The chemical problem at this site is to fit one binding surface to a mixture of acidic, basic and nonpolar groups, many of them on loops. The target is an ATP-dependent DNA ligase from Mycolicibacterium, possibly a single domain of it, and the binder is an antibody Fv. All structures and binding effects here are computed, not measured, and may be mistaken.

Target sequence: MRATTEAVIVGAFAGHRGEVGTLVLAAHDEAGQLVLLGQVGTGFSGAERRRLATLLAGTEVSAPPVAVGASMSGVQWFKPRYVGEVAYREYHAGKGLRHASWKGLRSEPASGVCLPRDAGAAPG

Starting binder: VH: QVQLQQSGPELVRPGASVKISCKASGYTFTKYAMNWVKQRPGQGLEWIGWIAPYSDDTKYNEKFKGKATLTVDKSSSTAFMQLSSLTSEDSAVYFCATILSDGREYWGQGTTVTVSS VL: DIVMTQAAFSNPVTLGTSASISCRSSKSLDDSNYPISLYWYLQRPGQSPQLLIYRISNRASGVPDRFSGSGSGTDFALRISRVEAEDVGVYYCGQRLRMSITFGTGTKLELK

Predicted complex (target, then binder):
């Protein structure tokens, strides 16, 4: 059984024409900063990818709303407005979600979306 | 040098509204959430909610939904809380607070709201 | 719906001796897919709360080493060695889960 978490859509790679590719996801740390959570490239239908492309087009921004590393070229960034749910195996701070799969949009506000437990964190 | 400076005391009538402010300095206002906390005289602390200045998104303790409204003015680095339909239960000191990182947490001096007929 | 419970008063203490303040959570901090963090605050008379301890046992910036936190599961404690007059006030535990905060009921520390 795989864990699930809510995630804020902050970016997308280009997909097939009219569709989003892999989504870039974020969540809030304990200080309320929006930080990278990971990416998700599977679990979408083609119709959902097109719906997301239309939905996100109205929220485009030129600068990422989160701190990003050098390997994030080619991403279209969006206002951190829309929330979805993803299934995953583990979350590791600095590396992201492992084996993420998209589960659909959710109506929860982005402000309530928080990082799940870091699998590499020591107890306590 | 982080400072949260709150507006002065308010004396208001039942049924009115009041808006109190929290002006932030010494850090990047838009990067961190602003929390609000209520303390009635002689009683403990109650978390009201927080606002993310970068997005204007809010989260409220269910007890305060419909009572408190949180807003920000990014240009003045100021957070606001409006309390509506005031009753004597709303008489309290209200604090703003922000967490910048582990172990770095800052609180305003408090704003006393007194609801009196 | 998490409840954090504290006794309203500690036993009065003599200056220079130790005090211990307990906090009990209605839900284990170990049983969530999201991090749950436990904090301690001191509110001196007429002042704003001051963070003392974050994530159970870590002292906040500028807090003297006579303050220490411990605990796990549902039971947590703040220990104050060599109590000083400036330590008088109300101590609150607090729990954070998904950025929501629940404060404990507060424990007043008094000197003999």

The prefixes H: and L: mark the binder's heavy and light chains, and unprefixed residues belong to the target. Numbering runs sequentially along each chain, following no antibody convention. Each candidate is made from and compared with the parent, the best design so far.

## Candidate 1: L:Ser32 and L:Arg98

The first candidate has glycine in place of L:Ser32 and isoleucine in place of L:Arg98. The serine, in CDR-L1, hydrogen-bonds through its backbone to Arg117. The arginine, in CDR-L3, forms a salt bridge with Glu6 and lies against Cys114.

Predicted engagement of the target wanes sharply, and no reliable bound arrangement emerges. Isoleucine cannot pair with a carboxylate, and glycine may loosen its loop, but the two effects cannot be separated here.

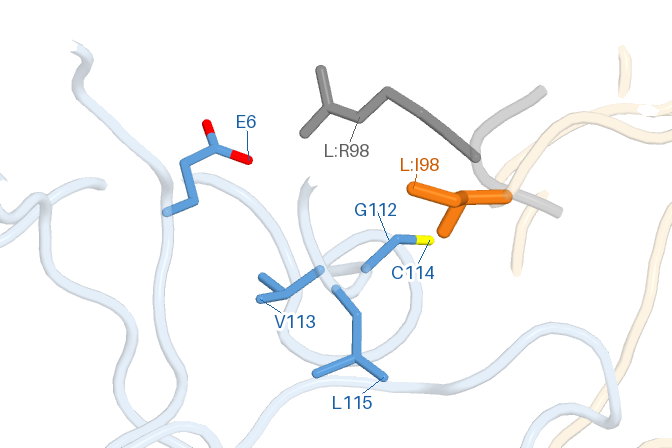
Isoleucine in place of L:Arg98, overlaid on the parent's pose near Glu6 and Cys114, with the old side chain gray, the new one orange and target residues blue. In every panel, a dashed line is a polar contact in that particular model; the text follows the consensus of the predictions, so the two can differ.

## Candidate 2: H:Gly103 and L:Asn33

Methionine stands in place of H:Gly103, a CDR-H3 residue with no lasting target contact, and lysine in place of L:Asn33, whose CDR-L1 backbone bonds to that of Arg117.

The binder bearing both mutations is predicted to outperform the parent, and replaces it. The methionine rests on Glu30, and the lysine hydrogen-bonds to the Thr4 backbone. H:Ile99 takes over from H:Tyr32 against Ala31, while L:Tyr34 loses its bond to Thr5. H:Asp102 no longer sits close to Glu30, so relief of charge repulsion may contribute, though neither mutation can be credited alone.

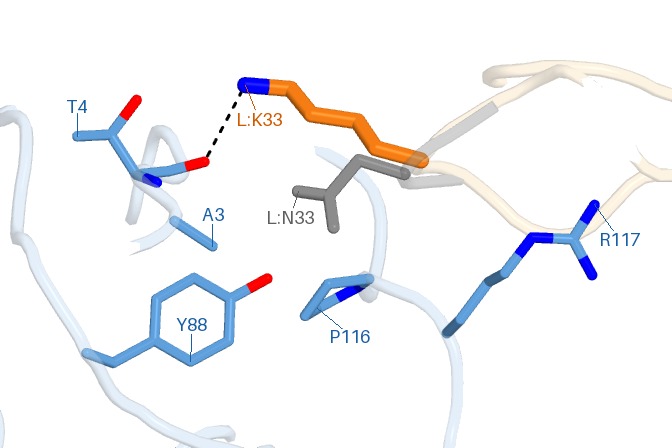
Lysine in place of L:Asn33, with Thr4, Pro116 and Arg117.

## Candidate 3: H:Leu100 and L:Ile56

This candidate carries glutamine in place of H:Leu100 in CDR-H3 and tyrosine in place of L:Ile56 in CDR-L2. The old residues only graze Ala31 and Gly124, respectively.

Predicted binding strength is far lower than the parent's, and the complex cannot be modelled with confidence. Such light contacts do not explain so large a loss; added polarity or bulk may disturb the loops themselves.

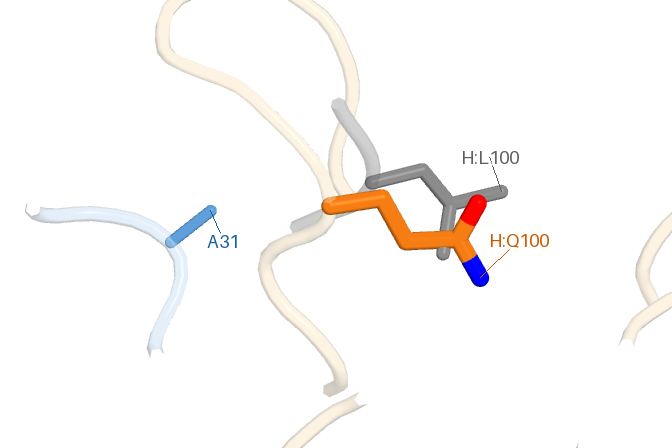
Glutamine in place of H:Leu100, overlaid on the parent's pose near Ala31.

## Candidate 4: L:Arg98

The only mutation is leucine in place of L:Arg98, the residue that pairs with Glu6 and covers Cys114.

Against the parent, the predicted advantage lies heavily with the parent. Again no dependable pose is found, and this time a single mutation is responsible. Leucine offers nonpolar surface but lacks arginine's reach and charge, which suggests that the salt bridge anchors the interface.

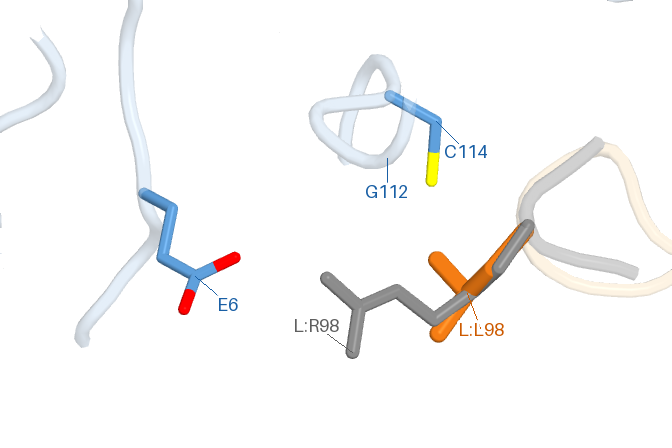
Leucine in place of L:Arg98, overlaid on the parent's pose near Glu6 and Cys114.

## Candidate 5: L:Tyr34

Here isoleucine is in place of L:Tyr34, a CDR-L1 residue that lies against Cys114.

Under this mutation, interaction with the target is expected to be disfavoured. Isoleucine merely brushes Cys114, Leu115 and Arg117, although H:Tyr32 regains Ala31. A short, branched side chain probably covers this loop less well than a broad ring.

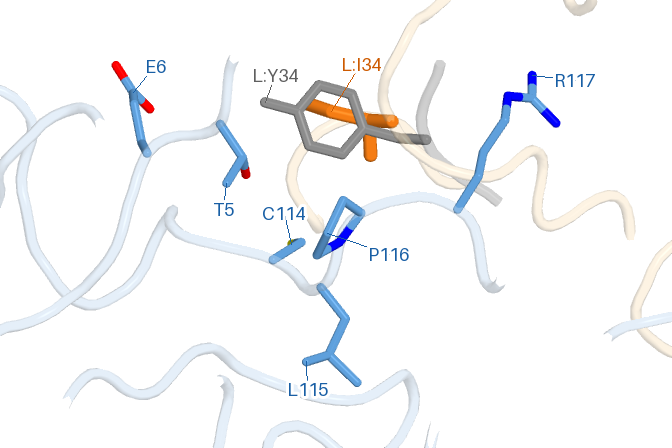
Isoleucine in place of L:Tyr34, with the loop from Cys114 to Arg117.

## Candidate 6: H:Ala52

This candidate has leucine in place of H:Ala52, a CDR-H2 residue that makes no consistent contact with the target.

Modelled engagement intensifies, and the candidate becomes the parent. Leucine reaches His28, Gly32 and Ser111, apparently filling space that alanine leaves empty. H:Tyr32 returns to Ala31, and H:Ala33 forms a backbone-to-backbone bond with that same residue. H:Asp57 shifts its hydrogen bond from the backbone of Ser111 to the side chain, while L:Arg96 loses one to the Glu30 backbone.

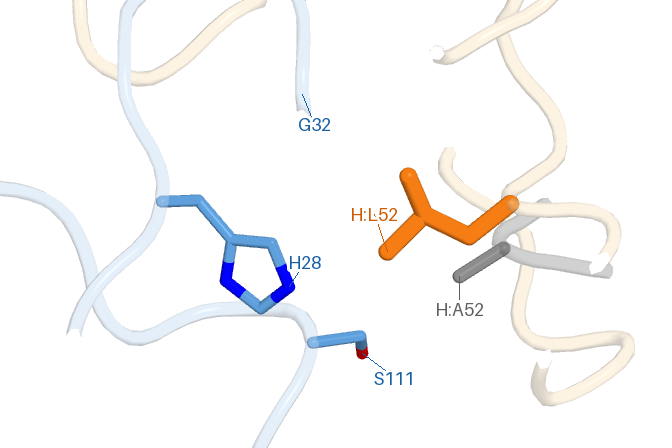
Leucine in place of H:Ala52, with His28, Gly32 and Ser111.

## Candidate 7: H:Ile99 and H:Met103

CDR-H3 receives leucine in place of H:Ile99, which contacts Ala31, and glycine in place of H:Met103, which by now only skims Glu30.

The binder bearing this pair outperforms the parent in the prediction, and both mutations are carried forward. Leucine meets Glu30 as well as Ala31, whereas the restored glycine has no stable contact. L:Met99 also settles against Glu30, and H:Ser101 loses a bond to Asp29. Leucine's branching may suit this loop better, though removing the methionine could also help.

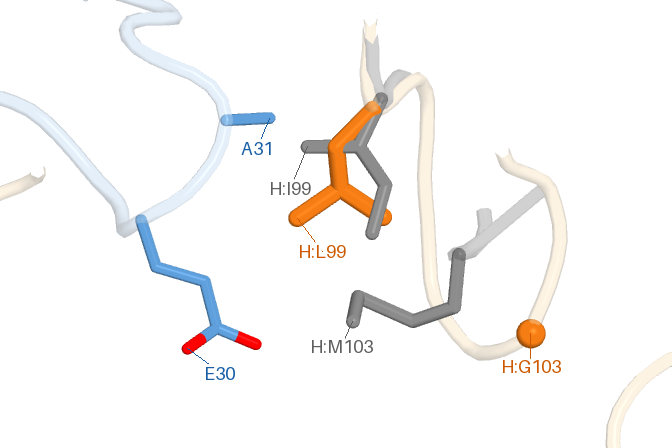
Leucine in place of H:Ile99 and glycine in place of H:Met103, with Glu30 and Ala31.

## Candidate 8: H:Lys31 and L:Lys33

The mutations are tyrosine in place of H:Lys31, which lies along Gln33 from CDR-H1, and aspartate in place of L:Lys33, which bonds to the Thr4 backbone.

Computed binding strength is lower than the parent's. Tyrosine makes only glancing contact with Gly32 and Gln33, and aspartate with Arg117. A rigid ring may follow Gln33 less closely than a flexible lysine does, but this pair alone cannot assign the loss.

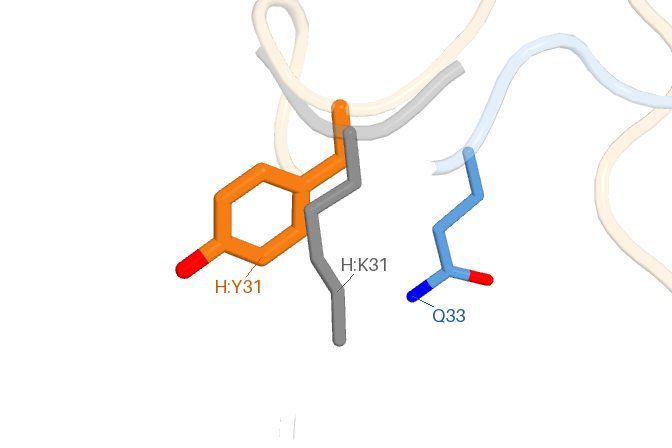
Tyrosine in place of H:Lys31, beside Gln33.

## Candidate 9: L:Tyr34 and L:Ile56

Methionine is in place of L:Tyr34, whose backbone now bonds to Arg117, and threonine in place of L:Ile56, which rests on Gly124.

The predicted comparison favours the parent by a wide margin. Methionine keeps the backbone bond and threonine bonds to the Gly124 backbone, but L:Lys33 lets go of Thr4. These changes hardly account for the size of the loss. Both positions have also been altered in earlier weakened candidates, so lost aromatic or nonpolar packing is a plausible cause.

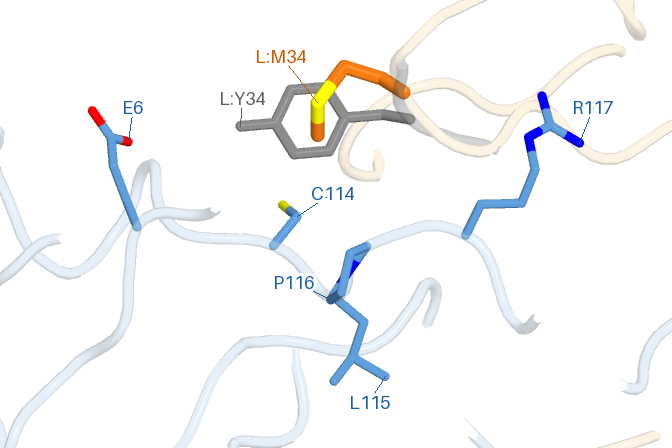
Methionine in place of L:Tyr34, with Glu6 and the loop from Cys114 to Arg117.

## Candidate 10: L:Lys33

Aspartate in place of L:Lys33 now appears alone, altering the side chain that bonds to the Thr4 backbone.

Under this mutation, predicted interaction is essentially unaffected, and the parent is retained. Aspartate touches Pro116 and Arg117 only lightly. The bond to Thr4 thus seems dispensable, and the loss in candidate 8 probably comes from H:Tyr31 or from the combination.

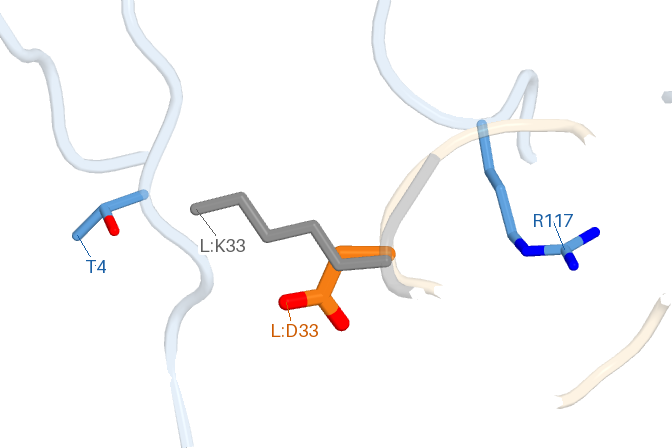
Aspartate in place of L:Lys33, with Thr4 and Arg117.

## Candidate 11: H:Tyr32

In CDR-H1, phenylalanine stands in place of H:Tyr32, which sits against Gln33.

Computed engagement persists about unchanged, so the parent stays. Phenylalanine contacts both Ala31 and Gln33, suggesting that the ring does the packing and the hydroxyl adds little.

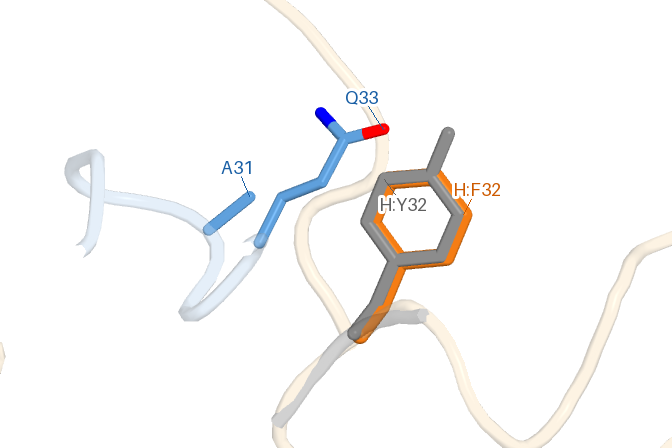
Phenylalanine in place of H:Tyr32, with Ala31 and Gln33.

## Candidate 12: H:Asp57 and L:Leu97

This candidate has glycine in place of H:Asp57, which touches and hydrogen-bonds to Ser111 from CDR-H2. It also has tyrosine in place of L:Leu97, a CDR-L3 residue without persistent target contact.

The binder bearing them is predicted to outperform the parent, and succeeds it. Glycine scarcely reaches Ser111, and the new tyrosine has no lasting contact either. However, L:Tyr34 recovers its bond to Thr5 and its packing against Leu115 and Pro116, while L:Met99 leaves Glu30. The benefit is probably indirect, through a better seated CDR-L1, and could come from either mutation.

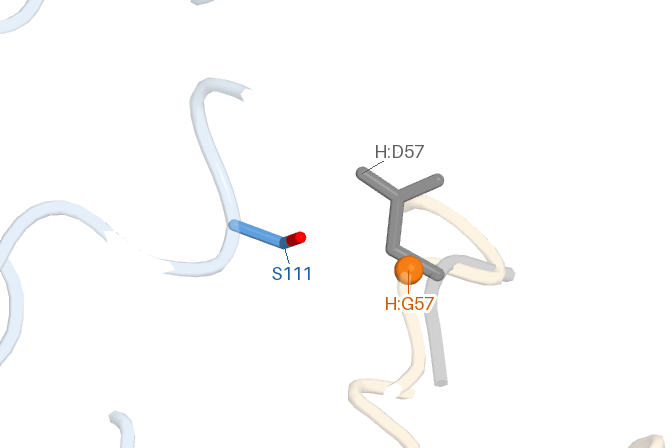
Glycine in place of H:Asp57, beside Ser111.

## Candidate 13: L:Arg96 and L:Met99

CDR-L3 takes asparagine in place of L:Arg96, which lies against Glu30, and histidine in place of L:Met99, which contacts His28, Gly32 and Cys114.

Modelled binding strength falls below the parent's. Asparagine nearly loses touch with Glu30. Histidine keeps His28 and Cys114, exchanges Gly32 for Glu30, and bonds to the Asp29 backbone. H:Ser101 gains bonds to Asp29 and Gln33, and H:Lys31 meets Gln33, but H:Leu99 leaves Ala31 and L:Tyr39 stops packing against Glu30. The new hydrogen bonds apparently fail to repay the lost packing and the removal of a positive charge near Glu30.

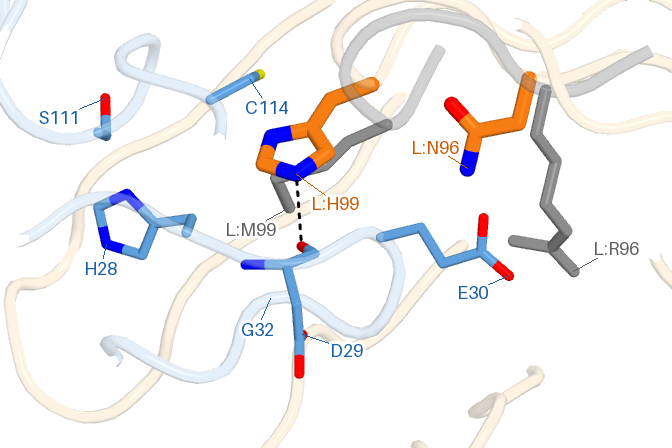
Histidine in place of L:Met99 and asparagine in place of L:Arg96, with His28, Asp29, Glu30 and Cys114.

## Candidate 14: H:Gly57 and L:Arg98

Asparagine is in place of H:Gly57, which just grazes Ser111, and glycine in place of L:Arg98, the partner of Glu6 and Cys114.

In predicted binding, the parent holds a large advantage. Asparagine contacts Ser111, but glycine only brushes Glu30 and Cys114. L:Lys33 abandons Thr4 for a salt bridge with Glu6, H:Ser101 bonds to Asp29 and Gln33, and L:Tyr34 loses Thr5 and Leu115. Given candidate 4, the missing arginine is the likely cause, and a charge supplied from another loop seems unable to replace it.

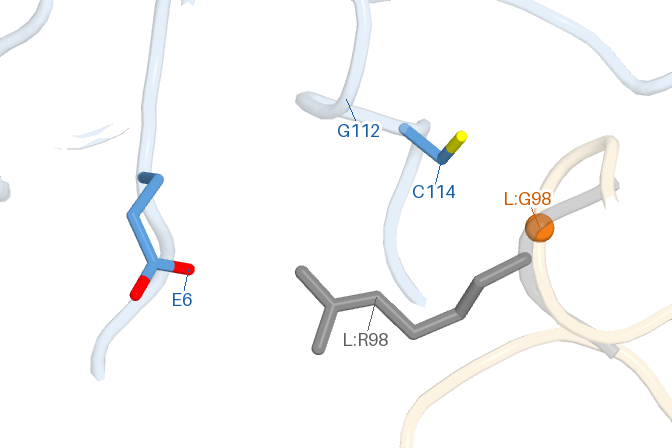
Glycine in place of L:Arg98, with Glu6 and Cys114.

## What the target asks of a binder

The best design is candidate 12, which has a confidently modelled interface and is predicted to bind far better than the start. Its new residues are H:Leu52, H:Gly57, H:Leu99, L:Lys33 and L:Tyr97.

Final binder: VH: QVQLQQSGPELVRPGASVKISCKASGYTFTKYAMNWVKQRPGQGLEWIGWILPYSDGTKYNEKFKGKATLTVDKSSSTAFMQLSSLTSEDSAVYFCATLLSDGREYWGQGTTVTVSS VL: DIVMTQAAFSNPVTLGTSASISCRSSKSLDDSKYPISLYWYLQRPGQSPQLLIYRISNRASGVPDRFSGSGSGTDFALRISRVEAEDVGVYYCGQRYRMSITFGTGTKLELK

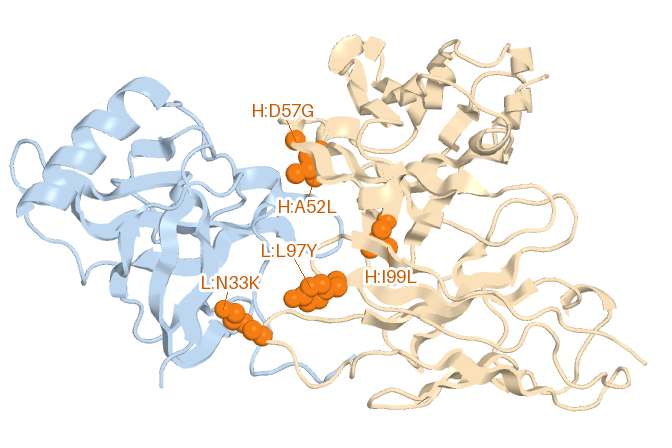
The final complex, with the target pale blue, the binder pale orange and side chains that differ from the start as orange spheres.

The predictions favour keeping L:Arg98 opposite Glu6, tyrosine at L:34 along the Cys114 to Arg117 loop, and a leucine-sized nonpolar group at H:52 against His28, Gly32 and Ser111. Around Glu30 and Ala31, the best design uses H:Leu99, L:Arg96, hydrogen bonds from L:Ser37 and L:Tyr39, and a ring at H:32, where tyrosine and phenylalanine serve alike. L:33 tolerates either charge.

The predictions argue most clearly against stripping L:98 of its long, charged side chain or L:34 of its ring. Paired mutations also advise caution in replacing H:Lys31, H:Leu100, L:Ile56, L:Arg96 or L:Met99, and in trading close packing for extra hydrogen bonds.